# Minibinder variants against a Bacillus GNAT family acetyltransferase

The target is a GNAT family acetyltransferase from Bacillus, with the sequence: MVHNIIHNRFKLREIEENDWKDIHIHTSQSIVCRYQAWGPNSETETKEFVNQVLQDASKVPRSRFSFALVELEYERVVGSGEITIRDFTNREGEIGYNINLDYWGKGLATGVTRLLITFGFEELNLHRIIMMSANADVRICTYMKQKVHRMWLHRLVK

The starting minibinder is: MPGGPFSGHAIAIVIDPERGEEDITLRVGRITADDDDDDDFSFEWVDDFDEDDIDPDFSDDRRAIIRELRDIADALLYDDDWQEVLRRLQRRR

Backbone model:
Amino acid sequence: MVHNIIHNRFKLREIEENDWKDIHIHTSQSIVCRYQAWGPNSETETKEFVNQVLQDASKVPRSRFSFALVELEYERVVGSGEITIRDFTNREGEIGYNINLDYWGKGLATGVTRLLITFGFEELNLHRIIMMSANADVRICTYMKQKVHRMWLHRLVK
Amino acid sequence: MPGGPFSGHAIAIVIDPERGEEDITLRVGRITADDDDDDDFSFEWVDDFDEDDIDPDFSDDRRAIIRELRDIADALLYDDDWQEVLRRLQRRR
Repeated sequence: MVHNIIHNRFKLREIEENDWKDIHIHTSQSIVCRYQAWGPNSETETKEFVNQVLQDASKVPRSRFSFALVELEYERVVGSGEITIRDFTNREGEIGYNINLDYWGKGLATGVTRLLITFGFEELNLHRIIMMSANADVRICTYMKQKVHRMWLHRLVK
Repeated sequence: MPGGPFSGHAIAIVIDPERGEEDITLRVGRITADDDDDDDFSFEWVDDFDEDDIDPDFSDDRRAIIRELRDIADALLYDDDWQEVLRRLQRRR
């Protein structure tokens, strides 16, 4: 990711194995996970998440690009952002993010989103990017995101 | 499913630099569980979405999500530095 700084106080970088402790802070916050397919996480579930991110990053072709949102002053991970290639043929991607509750209201969601969109279009050569949210319980959000993504692709391919 | 049949909404920001004047759009979809089967959801995009029509049980949380997505979309539309990046992506047909 060539452009990765937010307001000279935060950056995005690829997630590393040792990030799991800081990542666990926001993945264990129930309000952060309210509309997600996961969480709130146990420590074991957070470690498994980090391991899966690292495994997916080694795949060829790579479809999952997960980044740690790092506070520069303390070198502390305070959130995450992800872009996933959902369709290699049509060059379509999906963005998601999660931010530690204590860091809300600082424009970080917007900043993370802007960096991921730039990365997706300029470095991944995507044609279209989607960011989706659904207002339902966590089990239903998982199913709805999968169904919406499939239905979205069918409507767009016409 | 606990609680029986339900409905919900999906909100999406679609960024497509090659769509001309509609390069950034906010779309809303309605998701309905027609049966008790977890695999049987229906989905349709809603053309005329009104925030006041959102399910009352989730209205405060839904309004916060809509506001966040609108703030992101507005930031993308009206940020001169970001608009320059979008121009480089060849948005004209």

All structures and binding effects here are computational predictions, not experimental measurements.

1. What does R to Q at binder position 62 do? The variant ranks better than the starting design and becomes the incumbent, the best design so far. Both side chains pack against target N135 from the binder's first helix. The pose shifts and binder I72 loses contact with target T110, but these changes do not explain the gain.

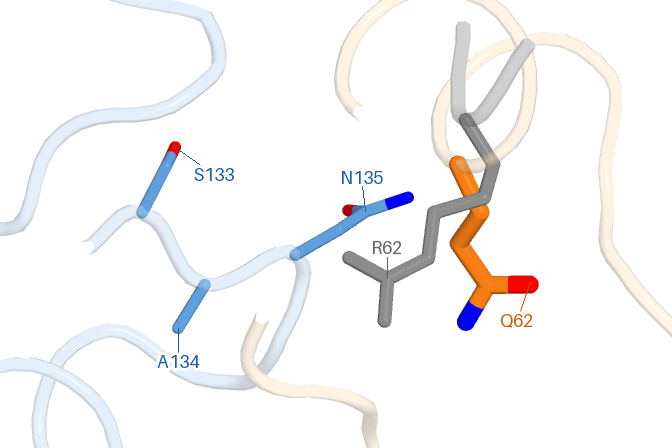
R to Q at position 62 beside target S133, A134 and N135, with the old side chain gray, the new one orange and target residues blue. These views use one predicted model apiece and draw its polar contacts as dashes; the text goes by what most predictions agree on, which may be fewer bonds.

2. How does the binder fare with H to R at position 9, I to V at 15 and D to E at 61? It ranks worse, and the model cannot place it reliably. In the incumbent, H9 makes a backbone hydrogen bond with target N135, I15 packs against target I117, F121 and I129, and D61 forms a salt bridge with target R34. Any of the replacements could be responsible.

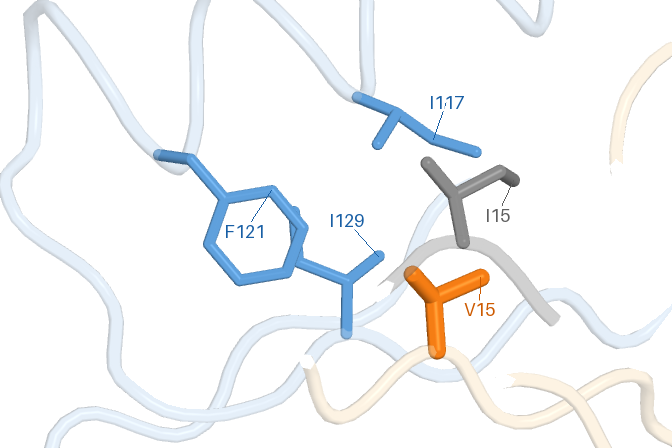
I to V at position 15, with target I117, F121 and I129.

3. What about I to G at position 13, I to V at 15 and L to Q at 76? Together they are predicted to be very harmful, leaving the pose uncertain. The incumbent's I13 and I15 pair their backbones with target M131 and I129, while its L76 rests on target I117. All three replacements reduce hydrophobic surface, and glycine may also loosen the binder's first strand.

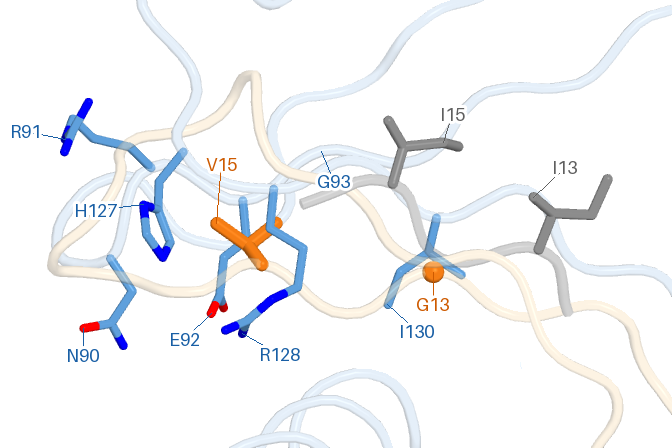
I to G at position 13 and I to V at 15, overlaid on the incumbent's pose, with target residues including H127, R128 and I130.

4. What follows from F to I at position 6, I to Y at 15 and R to Y at 92? Binding is much less likely, by the model, and no reliable pose emerges. The incumbent's F6 and R92 only graze the target. Its I15 is well packed, so a poorly fitting tyrosine is a plausible but unisolated cause.

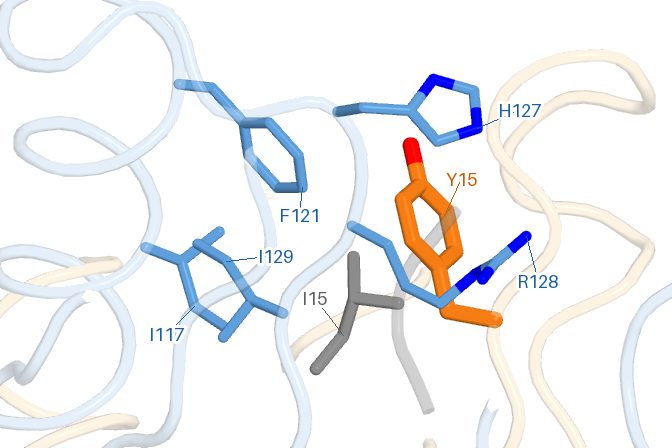
I to Y at position 15, overlaid on the incumbent's pose, with target I117, F121 and I129.

5. What happens with D to I at position 16, R to Y at 88 and L to I at 89? The modelled interface deteriorates. Salt bridges from binder positions 16 and 88 to target R128 and E122 disappear, while position 89 stays against target F121. The new I16 takes up the contacts I15 makes in the incumbent, suggesting that the strand slips by one residue. Lost charge pairing may outweigh that packing.

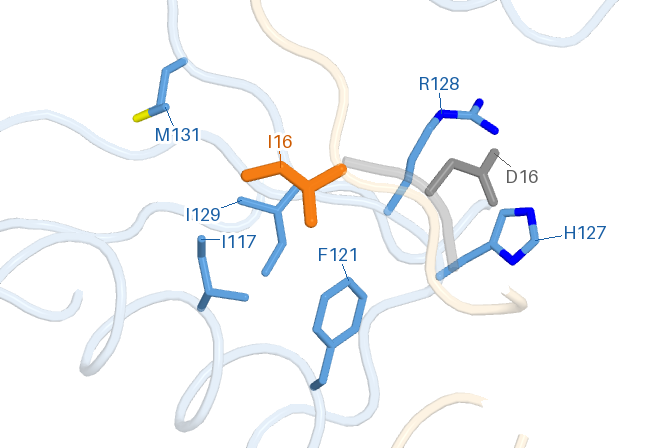
D to I at position 16, with target residues including I117, F121, R128 and I129.

6. What is the effect of I to R at position 15, F to Y at 43 and L to V at 69? They are predicted to destabilize the complex greatly, and no dependable pose is found. In the incumbent, F43 packs against target M151 and L69 just brushes target M131 and S133. Arginine probably suits I15's hydrophobic surroundings poorly, though it is not tested alone.

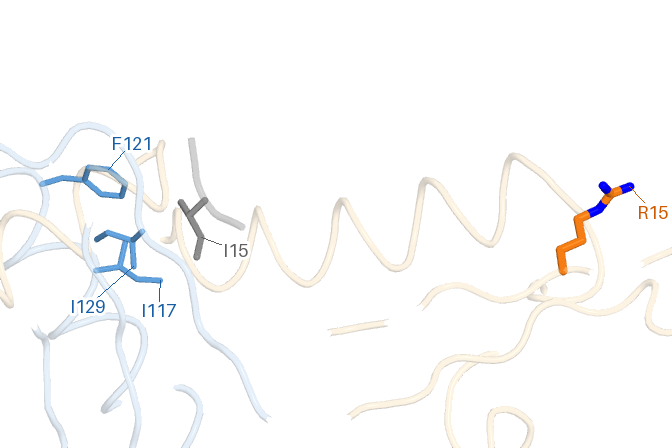
I to R at position 15, overlaid on the incumbent's pose, with target I117, F121 and I129.

7. How do I to V at position 13, E to F at 68 and W to Y at 82 compare with the incumbent? The variant ranks worse. Binder V13 and Y82 retain the contacts with target M131 and I117, respectively. F68 packs against target Y97 and A109 but cannot make glutamate's hydrogen bond to Y97. That loss may matter, as may binder I72 leaving target T113 in the shifted pose.

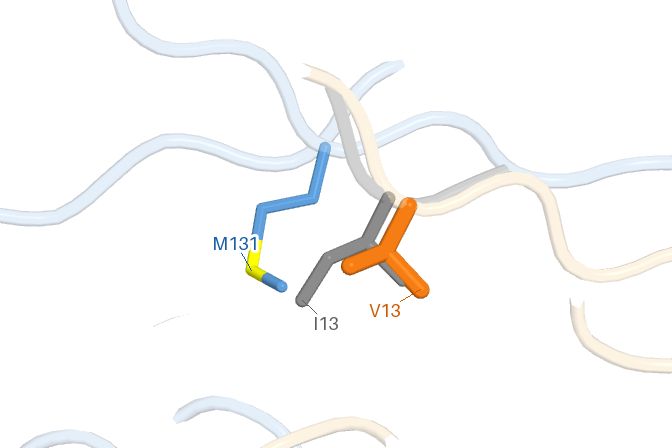
I to V at position 13, with target M131.

8. What comes of E to D at position 18, D to E at 61 and I to F at 72? The binder is less likely to bind, by the model, and its placement is uncertain. The acidic replacements keep their charge but alter their reach, presumably toward target H127 and R34. Phenylalanine may crowd the space I72 occupies against target Y97, T113 and M131. These effects cannot be separated.

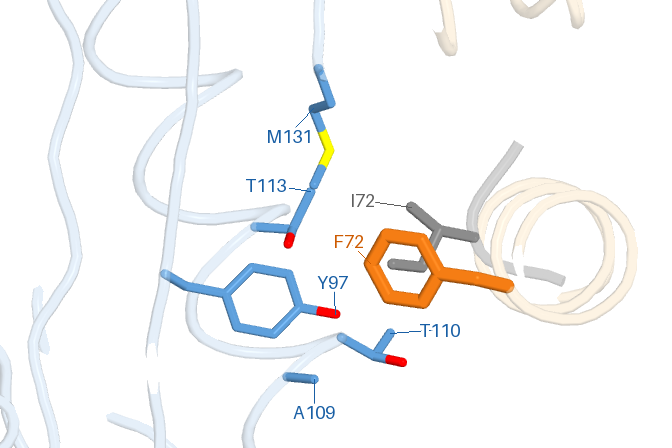
I to F at position 72, with target Y97, A109, T110, T113 and M131.

9. What do P to L at position 17, T to E at 32 and L to Y at 69 bring? The modelled interface improves greatly, and this variant becomes the incumbent. Proline packs against target F121 but has no backbone NH to donate. Binder L17 packs against both I117 and F121 and pairs its backbone with target I129. The strand slides by two residues, so binder I13 now pairs with target S133 and binder I15 with target M131. Where L69 makes only glancing contact, Y69 packs against target Y97, M131, M132 and S133 and hydrogen-bonds to the M132 backbone. Binder E32 gains a faint contact with target M144. Positions 17 and 69 offer likely explanations, but neither is isolated.

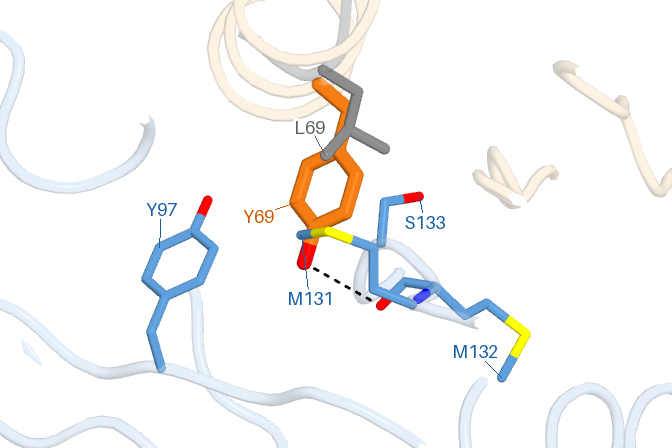
L to Y at position 69, with target Y97, M131, M132 and S133.

10. What does E to R at position 32 change? The replacement is predicted to be harmful. The light touch on target M144 in the binder's second strand vanishes. Binder F41 gains packing, but binder E18, I31 and D38 lose contacts with target R128, V148 and Y143, respectively. The charge reversal may act indirectly, since the local contacts explain little.

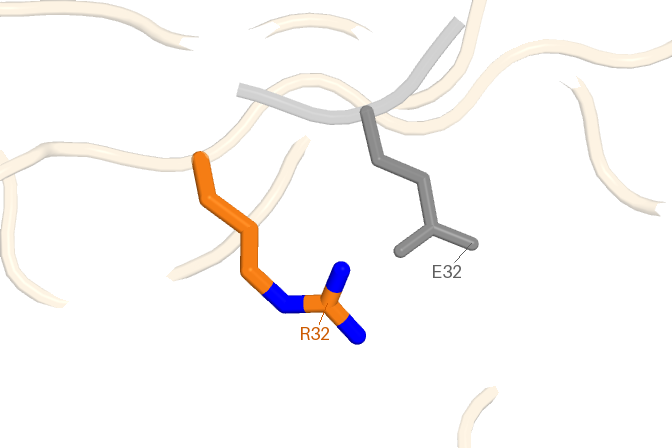
E to R at position 32, with the incumbent overlaid on the new pose and no target residue near enough to draw.

11. How does L to M at position 17 fare? It ranks far worse. Binder M17 keeps the backbone bond with target I129 and the packing on I117, but trades F121 for I129 and I130. As the pose shifts, binder I24 also leaves F121, and binder R19 approaches the like-charged target R91. Leucine's branched shape seems to fit here better than flexible methionine.

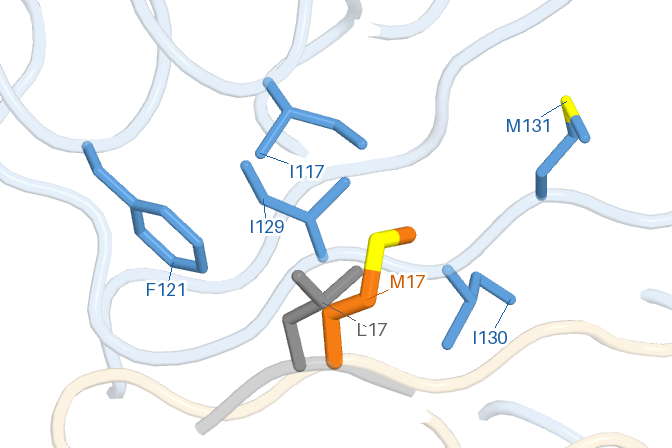
L to M at position 17, with target I117, F121, I129, I130 and M131.

12. What results from G to I at position 8, A to R at 10 and D to E at 35? The complex is predicted to be strongly destabilized. Binder I8 gains packing on target N135 and I140. Whereas A10 sits against target I140 and M144, R10 reaches target M132, W152 and the S133 backbone. Position 35 makes no lasting contact either way. The added bulk may displace the binder, whose I24 and I31 lose target F121 and V148.

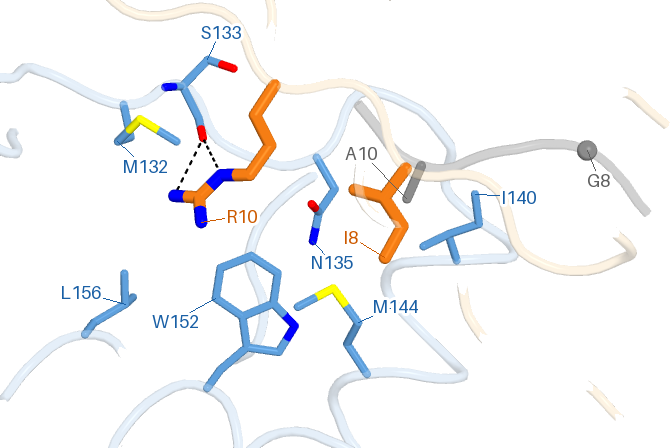
G to I at position 8 and A to R at 10, with the incumbent overlaid on the new pose and target residues including M132, N135, I140 and W152.

13. What about E to N at position 18? The modelled interface deteriorates sharply. Binder E18 hydrogen-bonds to target H127 and forms a salt bridge with target R128, whereas the shorter, neutral N18 merely packs on H127. The strand slips back to its starting alignment, suggesting that glutamate helps hold the newer one.

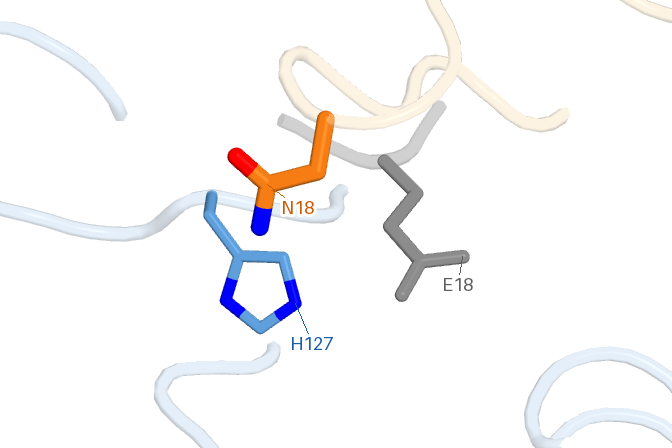
E to N at position 18, with the incumbent overlaid on the new pose and target H127 drawn.

14. What is the effect of V to Y at position 14? It is predicted to be harmless but no real help, so the incumbent stays. Binder V14 packs against target M132 and W152, and Y14 against target I130 and V148. One set of hydrophobic contacts apparently substitutes for the other.

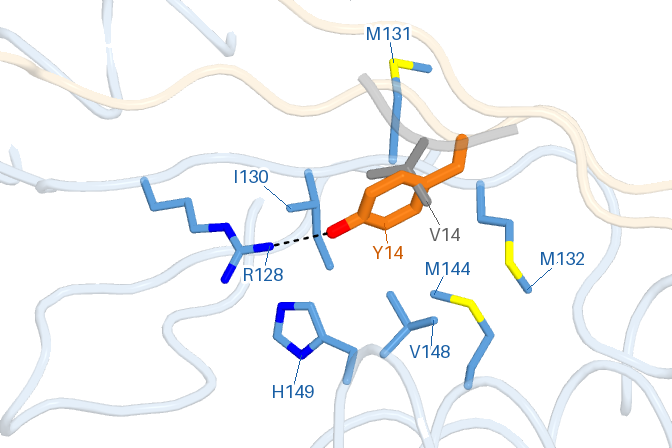
V to Y at position 14, with target residues including I130, M132 and V148.

15. How does the model judge Q to M at position 62, E to D at 68 and D to G at 79? The variant ranks far worse. Binder M62 keeps target N135 and adds Y35. However, the shorter D68 loses the hydrogen bond to target Y97, and G79 loses the salt bridge to target R114. Binder D81 picks up R114, but the polar losses may still dominate.

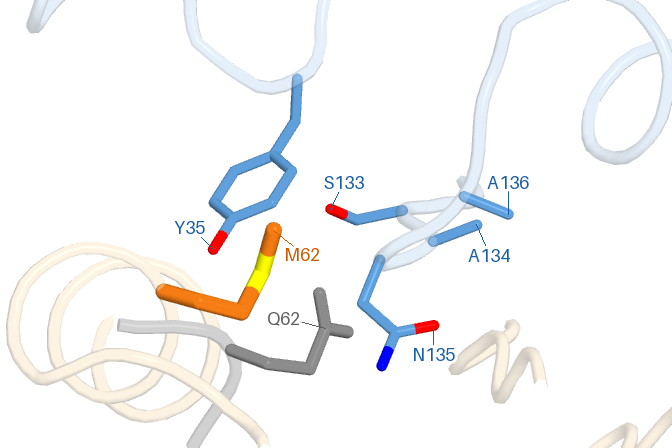
Q to M at position 62, with target Y35, S133, A134, N135 and A136.

16. What happens with A to V at position 12, E to R at 32 and L to I at 86? The combination is predicted to be very harmful. Binder V12 packs on target M132 as alanine does, while positions 32 and 86 lose faint contacts with target M144 and I117. The strand reverts to its starting alignment. R32 is unfavorable alone, and the bulkier V12 may add to the cost.

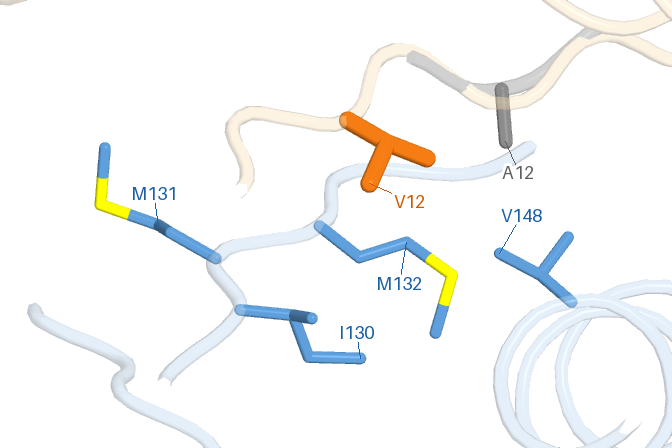
A to V at position 12, with the incumbent overlaid on the new pose and target I130, M131, M132 and V148 drawn.

The best design overall is variant 9, which carries R to Q at position 62, P to L at 17, T to E at 32 and L to Y at 69. It ranks far better than the start and has a confidently predicted interface. Its sequence is: MPGGPFSGHAIAIVIDLERGEEDITLRVGRIEADDDDDDDFSFEWVDDFDEDDIDPDFSDDQRAIIREYRDIADALLYDDDWQEVLRRLQRRR

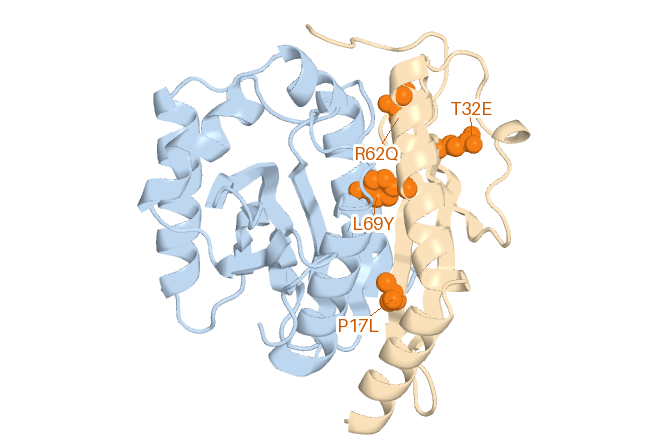
The final complex, with the target pale blue, the binder pale orange and side chains that differ from the start as orange spheres.

The predictions favor a binder strand that pairs with the target's backbone, with binder I13, I15, L17 and R19 opposite target S133, M131, I129 and H127. Single replacements give the clearest guidance: leucine over methionine at 17, against target I117 and F121, and glutamate over asparagine at 18, beside target H127 and R128. Glutamate also ranks above arginine at 32, and glutamine above arginine at 62, for less evident reasons. Position 14 accepts valine or tyrosine.

Combined replacements give more tentative support to small residues at binder positions 10 and 12, isoleucine at 15 and 72, and tyrosine at 69 against target Y97 and M131 to S133. They also favor keeping the acidic binder residues D16, D61, E68 and D79 opposite target R128, R34, Y97 and R114. The changes to avoid, by the model, are those that remove these polar partners, crowd the start of the strand or let it slip out of alignment.